An antibody Fv against ribosomal protein uL14

The antibody covered a surface made mostly of loops on large ribosomal subunit protein uL14 of Chlamydia trachomatis serovar D, where charged side chains lay among exposed hydrophobic ones. All structures and binding effects described here were computed, not measured.

Target sequence: MIQQESQLKVADNTGAKKVKCFKVLGGSRRRYATVGDVIVCSVRDVEPDSSVKKGDVVKAVIVRTRNDIHRKDGSTLRFDTNSCVIIDDKGNPKGTRIFGPIAREIRDRGFVKISSLAPEVI

Starting antibody: VH: QVQLQQSGPRLVRPSQTLSLTCAISGDSISTTYIAWSWIRQSPSRGLEWLGRTEVGEYGSNDYAVSVKSRITVNPDTSRNQFTLQLNSVTPEDTALYYCARFRQSKNAFDIWGQGTLVTVSS VL: QSALTQPASVSGSPGQSITISCTGTSSDVGDFDAFSWYQQHPDKAPKVLLYEVSKRPSGVSSRFSGSKSGNTASLTISGLQAEDQADYHCSSFTYSKTWVFGGGTKLTVL

Folding the sequences together gives this model.
Amino acid sequence: MIQQESQLKVADNTGAKKVKCFKVLGGSRRRYATVGDVIVCSVRDVEPDSSVKKGDVVKAVIVRTRNDIHRKDGSTLRFDTNSCVIIDDKGNPKGTRIFGPIAREIRDRGFVKISSLAPEVI
Amino acid sequence: QVQLQQSGPRLVRPSQTLSLTCAISGDSISTTYIAWSWIRQSPSRGLEWLGRTEVGEYGSNDYAVSVKSRITVNPDTSRNQFTLQLNSVTPEDTALYYCARFRQSKNAFDIWGQGTLVTVSS
Amino acid sequence: QSALTQPASVSGSPGQSITISCTGTSSDVGDFDAFSWYQQHPDKAPKVLLYEVSKRPSGVSSRFSGSKSGNTASLTISGLQAEDQADYHCSSFTYSKTWVFGGGTKLTVL
């Protein structure tokens, strides 16, 4: 359950380490987001000497959540972190490397390029 | 201050295994967002990326398609070094071999070893 | 064969500006801001000049600049000097999770 003020780990190599959500896209007054949803964030933490700076505004797609992801086969998926991947205006990943697994719902939502870079889609 | 020092044989016979070592000083092989890489150079093919290893959480190895069936890159964290093994070599593997540090947050090979000319000949 | 195409050679006179192009043969290389440029003098290892299209590492002269349009990256050297005579290599990333280099460009300073 991702909302305004939620902090997420960045699962890519853009140089951003943590972001803070301040807007959930996809509708007027929308409050909550999950895997496959796009959020607008401010960068909270960065790698040393990163070209991405604290305070930068970025779009990101949620790729992992601690909240339950319920599937049609009756199974439930959940991760131990809330994580996102930074994207451009076309929905393409800005980084070249995605760390760790991502939810299959990312591919179902049409994030094909993100899915191709992930080490595992589960 | 960071330096990569290469060592290994300069002459290898066909069908044998080429093995090279890259020792790291001024940095740790376990540094996050670093991929430790091998690149070779020949007059006919220019610079050719061979593969990389990453140490740490979600670390993985990636290899060029052209050598994937014959290559292994291994980290040695206790000795702060990494190795290249290229099996079943032919004269077409004759090249100047470099190790290089790849900064994932910059998408660039920012530190290179001195190079090792390896000749594959009977 | 190479996923990145560079001219084999370029030349210029001292004080002039020259540009070296690097074009991806697949359109997906243009999706990334991952182009990097390396200078290599004879018998030396390559040295990074630019990363992420246009960013300069500390210690690299501002005479070196970079840009990208579509799947073509460009390296521009202004105020050409004799010491700029070297080989220049571009590199980029593909969705097959591989790094690729261009064939290299020999710069001759006349």

Numbering is sequential along each chain, and residues without a heavy-chain or light-chain label belong to the target. Initially, the heavy chain met Asn13, Glu47 and the loop from Thr96 to Pro101, while the light chain met Ser51, Thr96, Lys113 and Leu117. Each mutant was compared with the parent sequence, meaning the best design up to that point.

In the presence of light-chain Y95T, predicted binding was slightly enhanced. The CDR-L3 tyrosine had rested against Lys113 and Leu117, whereas threonine found no lasting partner. That loss did not explain the gain, although a new salt bridge between heavy-chain Glu57 and Lys9 may have compensated. This mutant became the parent sequence.

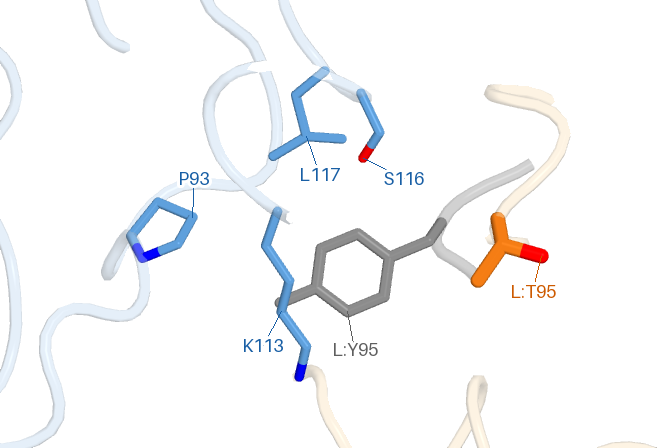
Light-chain Y95T, with the old side chain gray, the new one orange, and target Pro93, Lys113, Ser116 and Leu117 blue. Here and below, any dashes link polar atoms that lie close in one sampled model; some don't hold up in repeat predictions, and the text doesn't count them.

The mutant carrying heavy-chain S105L roughly matched the parent sequence in predicted binding. In CDR-H3, serine's hydrogen bond to Glu47 gave way to leucine packing against Asn13 and Glu47. The exchange appeared even, and it was not retained.

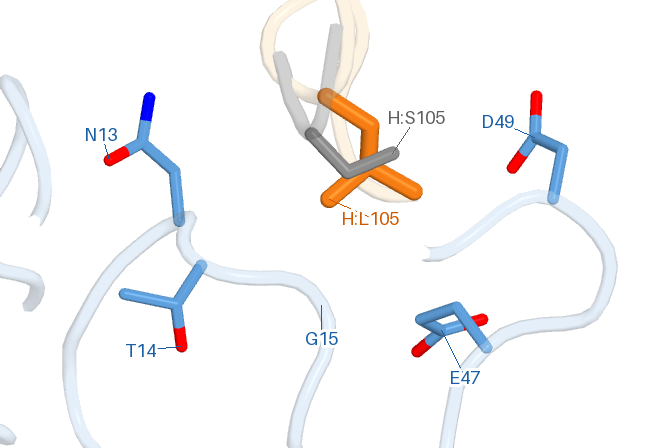
Heavy-chain S105L beside target Asn13, Gly15 and Glu47.

When heavy-chain T31S and Q104F were applied with light-chain V29L, binding was predicted to weaken greatly. No reliable complex could be modelled. Of the replaced residues, only heavy-chain Gln104 in CDR-H3 had steady contacts, lying against Phe99 and forming a backbone hydrogen bond to Asn13. Its replacement was the likeliest cause, though it was not tested alone.

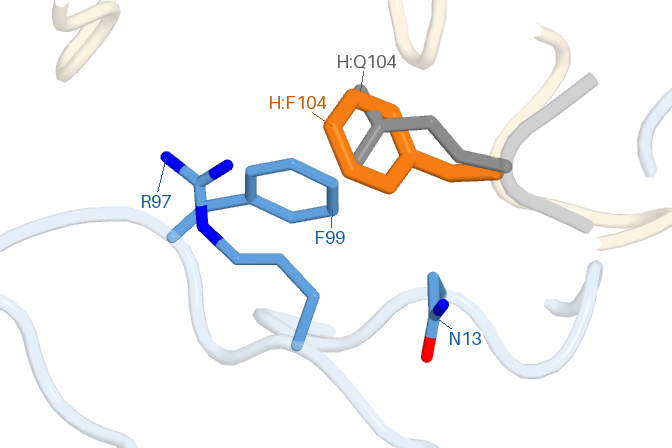
Heavy-chain Q104F with target Asn13, Arg97 and Phe99.

With heavy-chain T32K present, modelled binding appeared unaffected. The CDR-H1 threonine had only grazed Glu47, and lysine, despite its complementary charge, formed no stable contact. The parent sequence was kept.

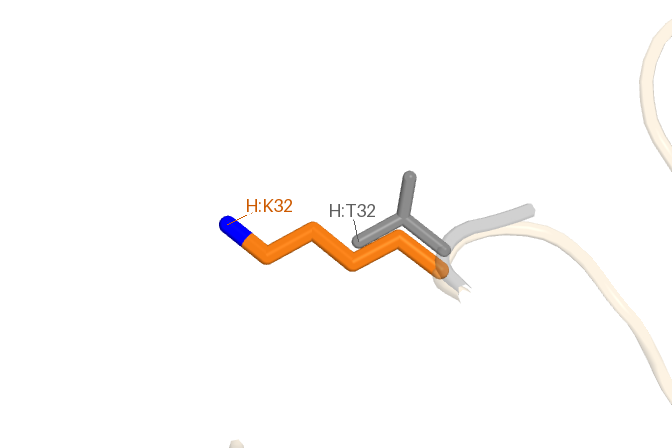
Heavy-chain T32K, with no target residue near enough to draw.

The antibody bearing heavy-chain T32I and Q104F fell far below the parent sequence in predicted binding. It could not be placed reliably on the target. Heavy-chain Thr32 had contributed little, so suspicion again fell on heavy-chain Q104F, whose rigid ring may have fitted poorly beside polar Asn13 and Arg97.

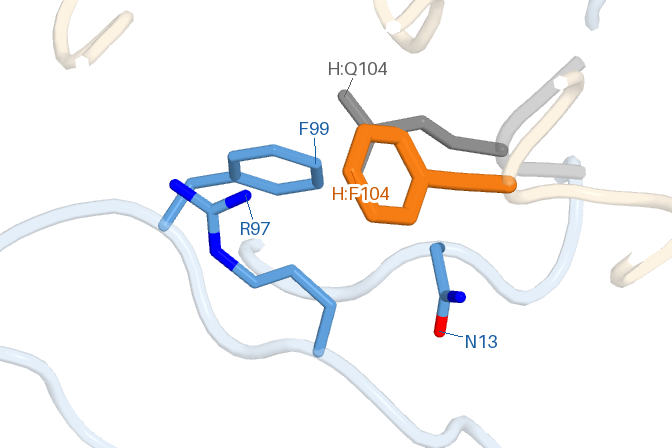
Heavy-chain Q104F near target Asn13, Arg97 and Phe99.

When heavy-chain K106Y was introduced, binding was expected to persist essentially unchanged. The CDR-H3 lysine had formed a salt bridge with Asp49, and tyrosine instead hydrogen-bonded to that residue's backbone. One polar link apparently replaced another, and the substitution was not kept.

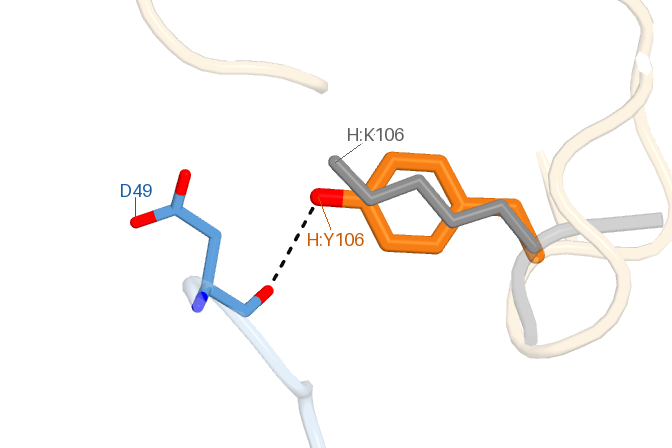
Heavy-chain K106Y beside target Asp49.

In the presence of heavy-chain K106H, computed binding stayed about level. Histidine lay against Asp49 without the salt bridge, suggesting that this ion pair added little net stability, as is common where water competes for the charges. The parent sequence retained lysine.

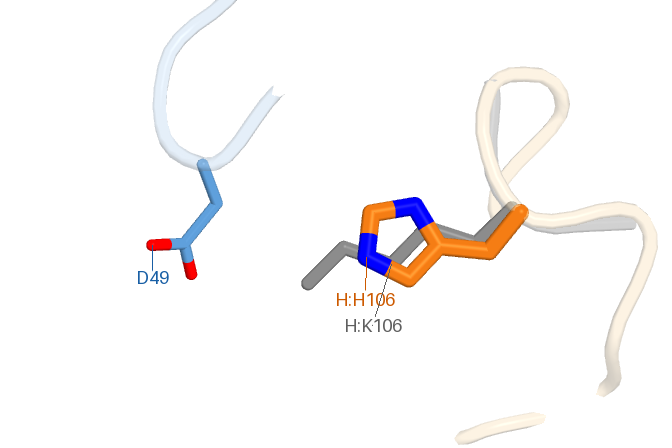
Heavy-chain K106H beside target Asp49.

The mutant carrying light-chain D31S and F32Y was predicted to bind about as well as the parent sequence. In CDR-L1, serine gave up the aspartate's marginal contact with Lys113, while tyrosine covered Thr96 as phenylalanine had. Preserving the ring probably sufficed, but neither substitution was carried forward.

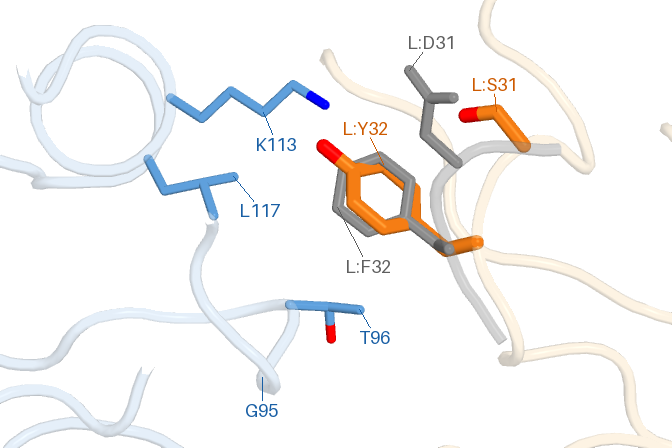
Light-chain D31S and F32Y with target Gly95, Thr96, Lys113 and Leu117.

When heavy-chain Y58N and S105R were combined with light-chain D31Y, modelled binding weakened. Heavy-chain Tyr58 in CDR-H2 had spanned Arg64, Phe99, Gly100 and Pro101, but the smaller asparagine reached only Gly100. The antibody shifted, with heavy-chain Arg105 forming a salt bridge to Glu47 and light-chain Tyr31 meeting Asp88, Asn92 and Pro93. Lost aromatic packing may have outweighed these additions, although the effects could not be separated.

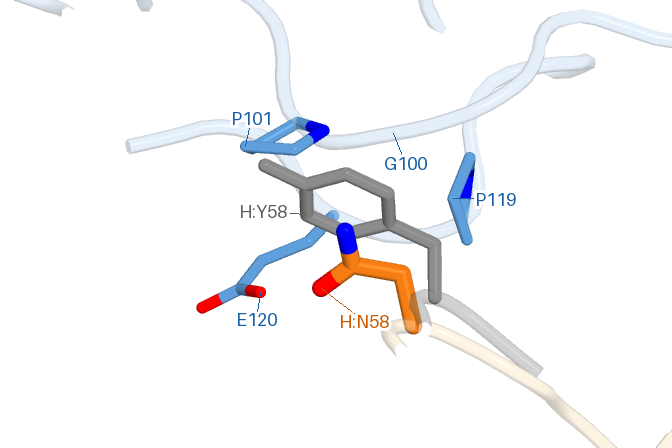
Heavy-chain Y58N near target Gly100 and Pro101, with the parent antibody superimposed on the new pose.

With heavy-chain E54Y, K106H and N107S present, predicted binding was greatly diminished. No dependable binding mode emerged. In the parent sequence, heavy-chain Glu54 had paired with Arg97, and heavy-chain Asn107 had hydrogen-bonded to Asn13 and Thr96. Since the histidine had been tolerated alone, disruption of one or both of these polar anchors seemed more likely responsible.

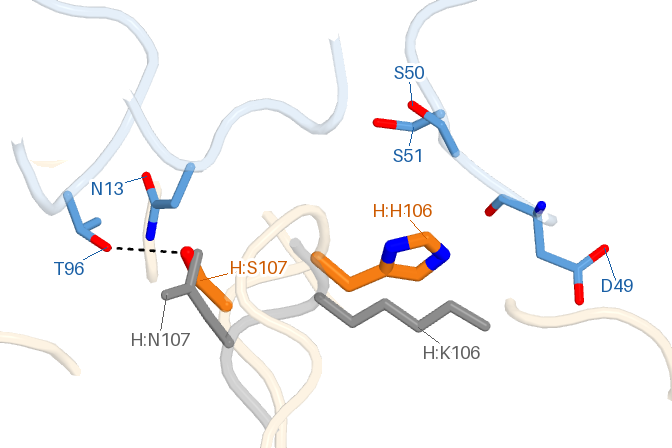
Heavy-chain K106H and N107S with target Asn13, Asp49 and Thr96.

The antibody bearing heavy-chain Y33W and N107Q underperformed the parent sequence in predicted binding. In CDR-H1, tryptophan kept the tyrosine's contacts with Lys17, Glu47 and Phe99 and added Asp12, Asn13 and Gly15. In CDR-H3, the longer glutamine still bonded to Thr96 but exchanged Asn13 for the Lys94 backbone. Heavy-chain Tyr58 meanwhile lost Arg64 and Pro101, so the added bulk may have unsettled neighbouring packing.

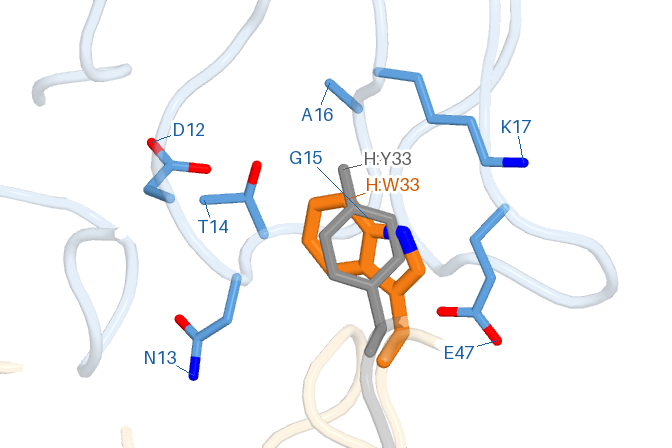
Heavy-chain Y33W among target Asp12, Asn13, Gly15, Lys17 and Glu47.

When heavy-chain S105I was applied with light-chain D31E and F93N, binding was predicted to weaken sharply. The modelled complex was too uncertain to interpret. The first two positions had tolerated other side chains, whereas light-chain Phe93 in CDR-L3 had covered Thr96 and Leu117, a patch that a small polar asparagine would probably fill poorly.

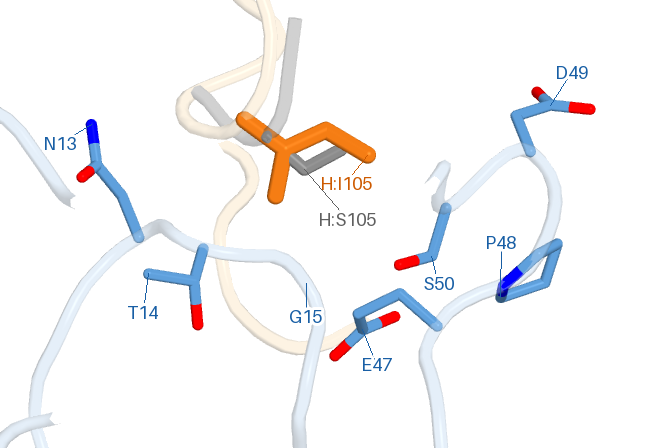
Heavy-chain S105I near target Asn13, Glu47 and Asp49.

In the presence of light-chain F32Q and K97N, computed binding fell steeply. The antibody had no well-defined placement. Light-chain Phe32 had lain against Thr96, while light-chain Lys97 had run along Leu117 and hydrogen-bonded to the backbone of Ser116 and Ala118. Losing either the ring or the lysine's reach could have been responsible.

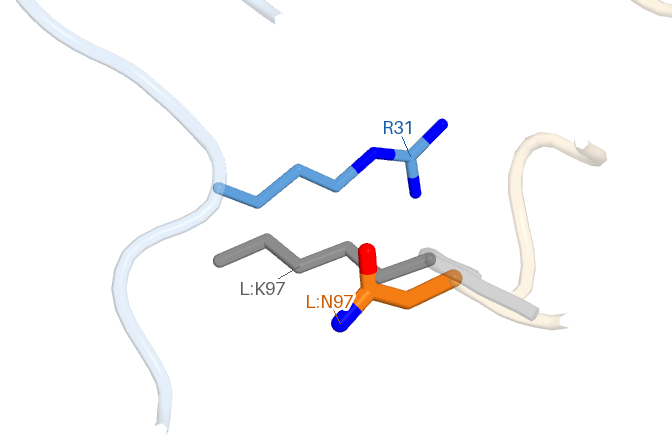
Light-chain K97N near target Arg31, with the parent antibody superimposed on the new pose.

The mutant carrying light-chain D31I was predicted to bind less well than the parent sequence. Isoleucine packed against Lys113, which aspartate had only brushed, but could not complement its charge. Because neutral serine had been tolerated here in a double mutant, the branched hydrophobic group may have mattered more than the lost acid.

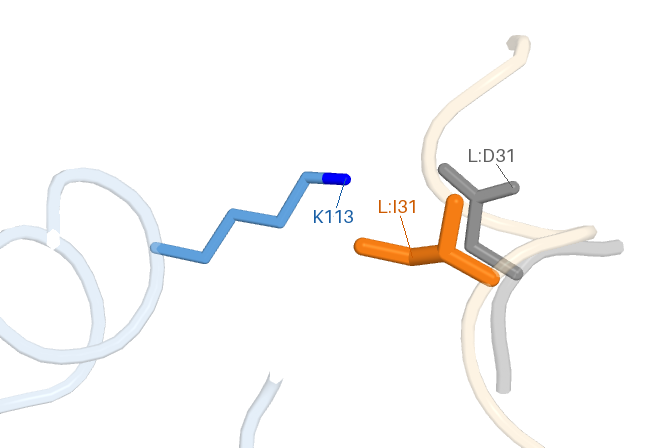
Light-chain D31I beside target Lys113.

When heavy-chain E54W was introduced, predicted binding weakened greatly. The substitution removed the CDR-H2 carboxylate that had formed a salt bridge with Arg97, and no credible complex remained. This single change implicated the position directly, although lost charge and the indole's bulk could both have contributed.

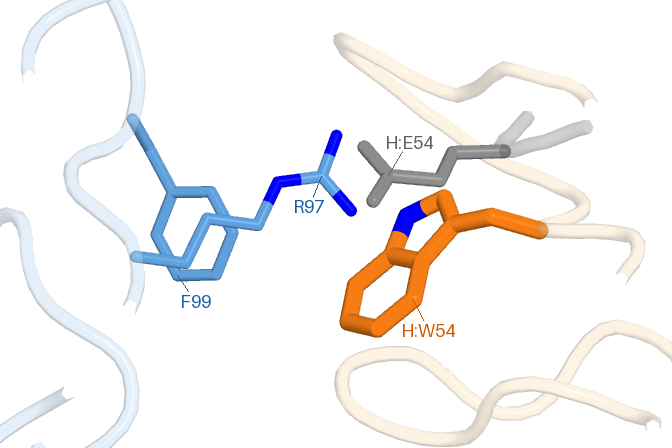
Heavy-chain E54W with target Arg97 and Phe99.

With heavy-chain T32R and S105L and light-chain T95Y present, modelled binding was enhanced. Arginine formed a salt bridge with Glu47, which threonine had scarcely reached, and leucine replaced serine's hydrogen bond with packing against Asn13 and Glu47. The restored tyrosine covered Pro93, Lys113 and Leu117. Leucine alone had been neutral and removing the tyrosine slightly favorable, so the gain probably arose from the arginine or from the combination. All three substitutions entered the parent sequence.

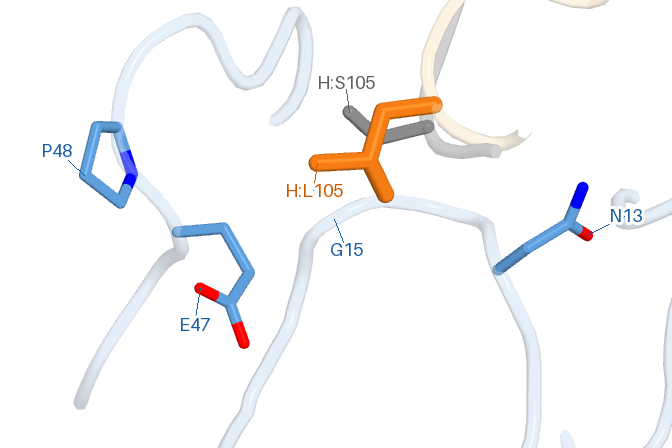
Heavy-chain S105L with target Asn13, Gly15, Glu47 and Pro48.

The antibody bearing heavy-chain R32K and E54D outperformed this new parent sequence in predicted binding. Both salt bridges survived, lysine pairing with Glu47 and aspartate with Arg97, and heavy-chain Gln104 gained a hydrogen bond to Arg97. The shorter acid may have positioned Arg97 more favorably, although neither substitution was isolated. The same lysine had found no partner earlier, suggesting that its pairing depended on its surroundings. Both substitutions were retained.

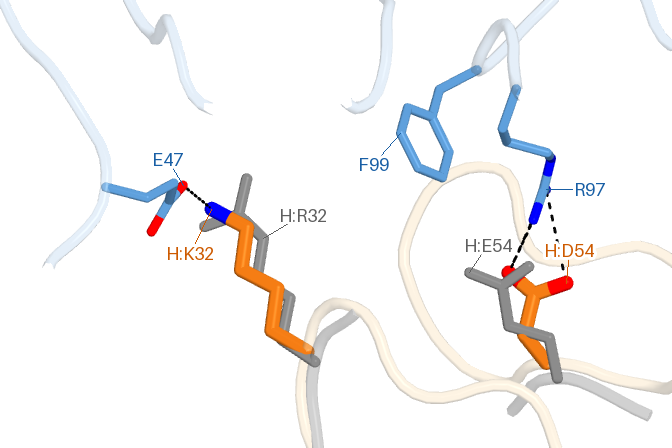
Heavy-chain R32K and E54D with target Glu47, Arg97 and Phe99.

When light-chain F93Q was applied, binding was expected to weaken greatly. Glutamine hydrogen-bonded to the side chain and backbone of Thr96 but lost the phenylalanine's contact with Leu117, and heavy-chain Tyr58 and Leu105 also lost contacts. The added polar bonds apparently could not replace a hydrophobic ring, in keeping with the earlier mutant containing asparagine here. Phenylalanine was kept.

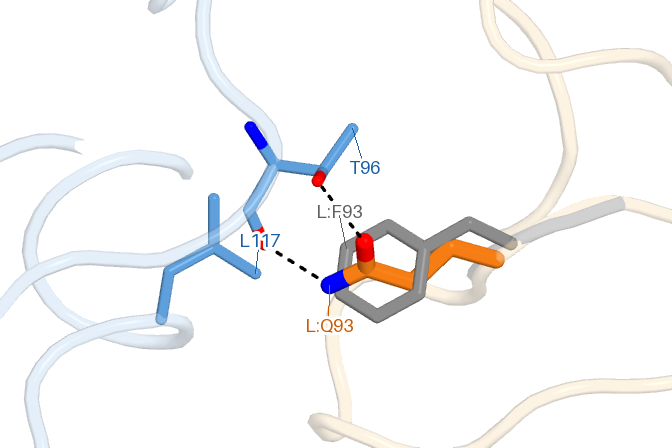
Light-chain F93Q beside target Thr96 and Leu117.

The best design overall differed from the starting antibody by heavy-chain T32K, E54D and S105L, and it was predicted to bind far better.

Its sequence was: VH: QVQLQQSGPRLVRPSQTLSLTCAISGDSISTKYIAWSWIRQSPSRGLEWLGRTDVGEYGSNDYAVSVKSRITVNPDTSRNQFTLQLNSVTPEDTALYYCARFRQLKNAFDIWGQGTLVTVSS VL: QSALTQPASVSGSPGQSITISCTGTSSDVGDFDAFSWYQQHPDKAPKVLLYEVSKRPSGVSSRFSGSKSGNTASLTISGLQAEDQADYHCSSFTYSKTWVFGGGTKLTVL

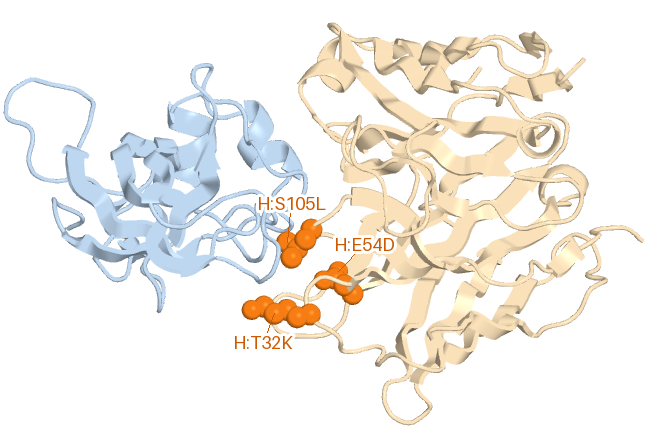
The whole final complex, with the target pale blue, the antibody pale orange, and heavy-chain T32K, E54D and S105L as orange spheres.

The predictions favored complementary charges flanked by aromatic packing. Arg97 called for an acid at heavy-chain position 54, aspartate in the best design, supported by hydrogen bonds from heavy-chain Ser60 and Gln104. Glu47 was best served by a basic residue at heavy-chain position 32 in company with heavy-chain Tyr33 and Leu105. Rings were favored at heavy-chain position 58, over Phe99 to Pro101, and at light-chain positions 32 and 93, over the Thr96 and Leu117 patch. Heavy-chain Asn107 and light-chain Asp31 and Lys97 supplied polar links to Thr96, Lys113 and the Ala118 backbone, respectively, while heavy-chain position 106 and light-chain position 95 were more permissive.

The predictions disfavored a bulky aromatic at heavy-chain position 54, a polar amide at light-chain position 93 and isoleucine at light-chain position 31. On the less direct evidence of combined substitutions, they also argued against phenylalanine at heavy-chain position 104, enlarging heavy-chain residues 33 and 107 together, and exchanging the rings of heavy-chain Tyr58 or light-chain Phe32 for amides.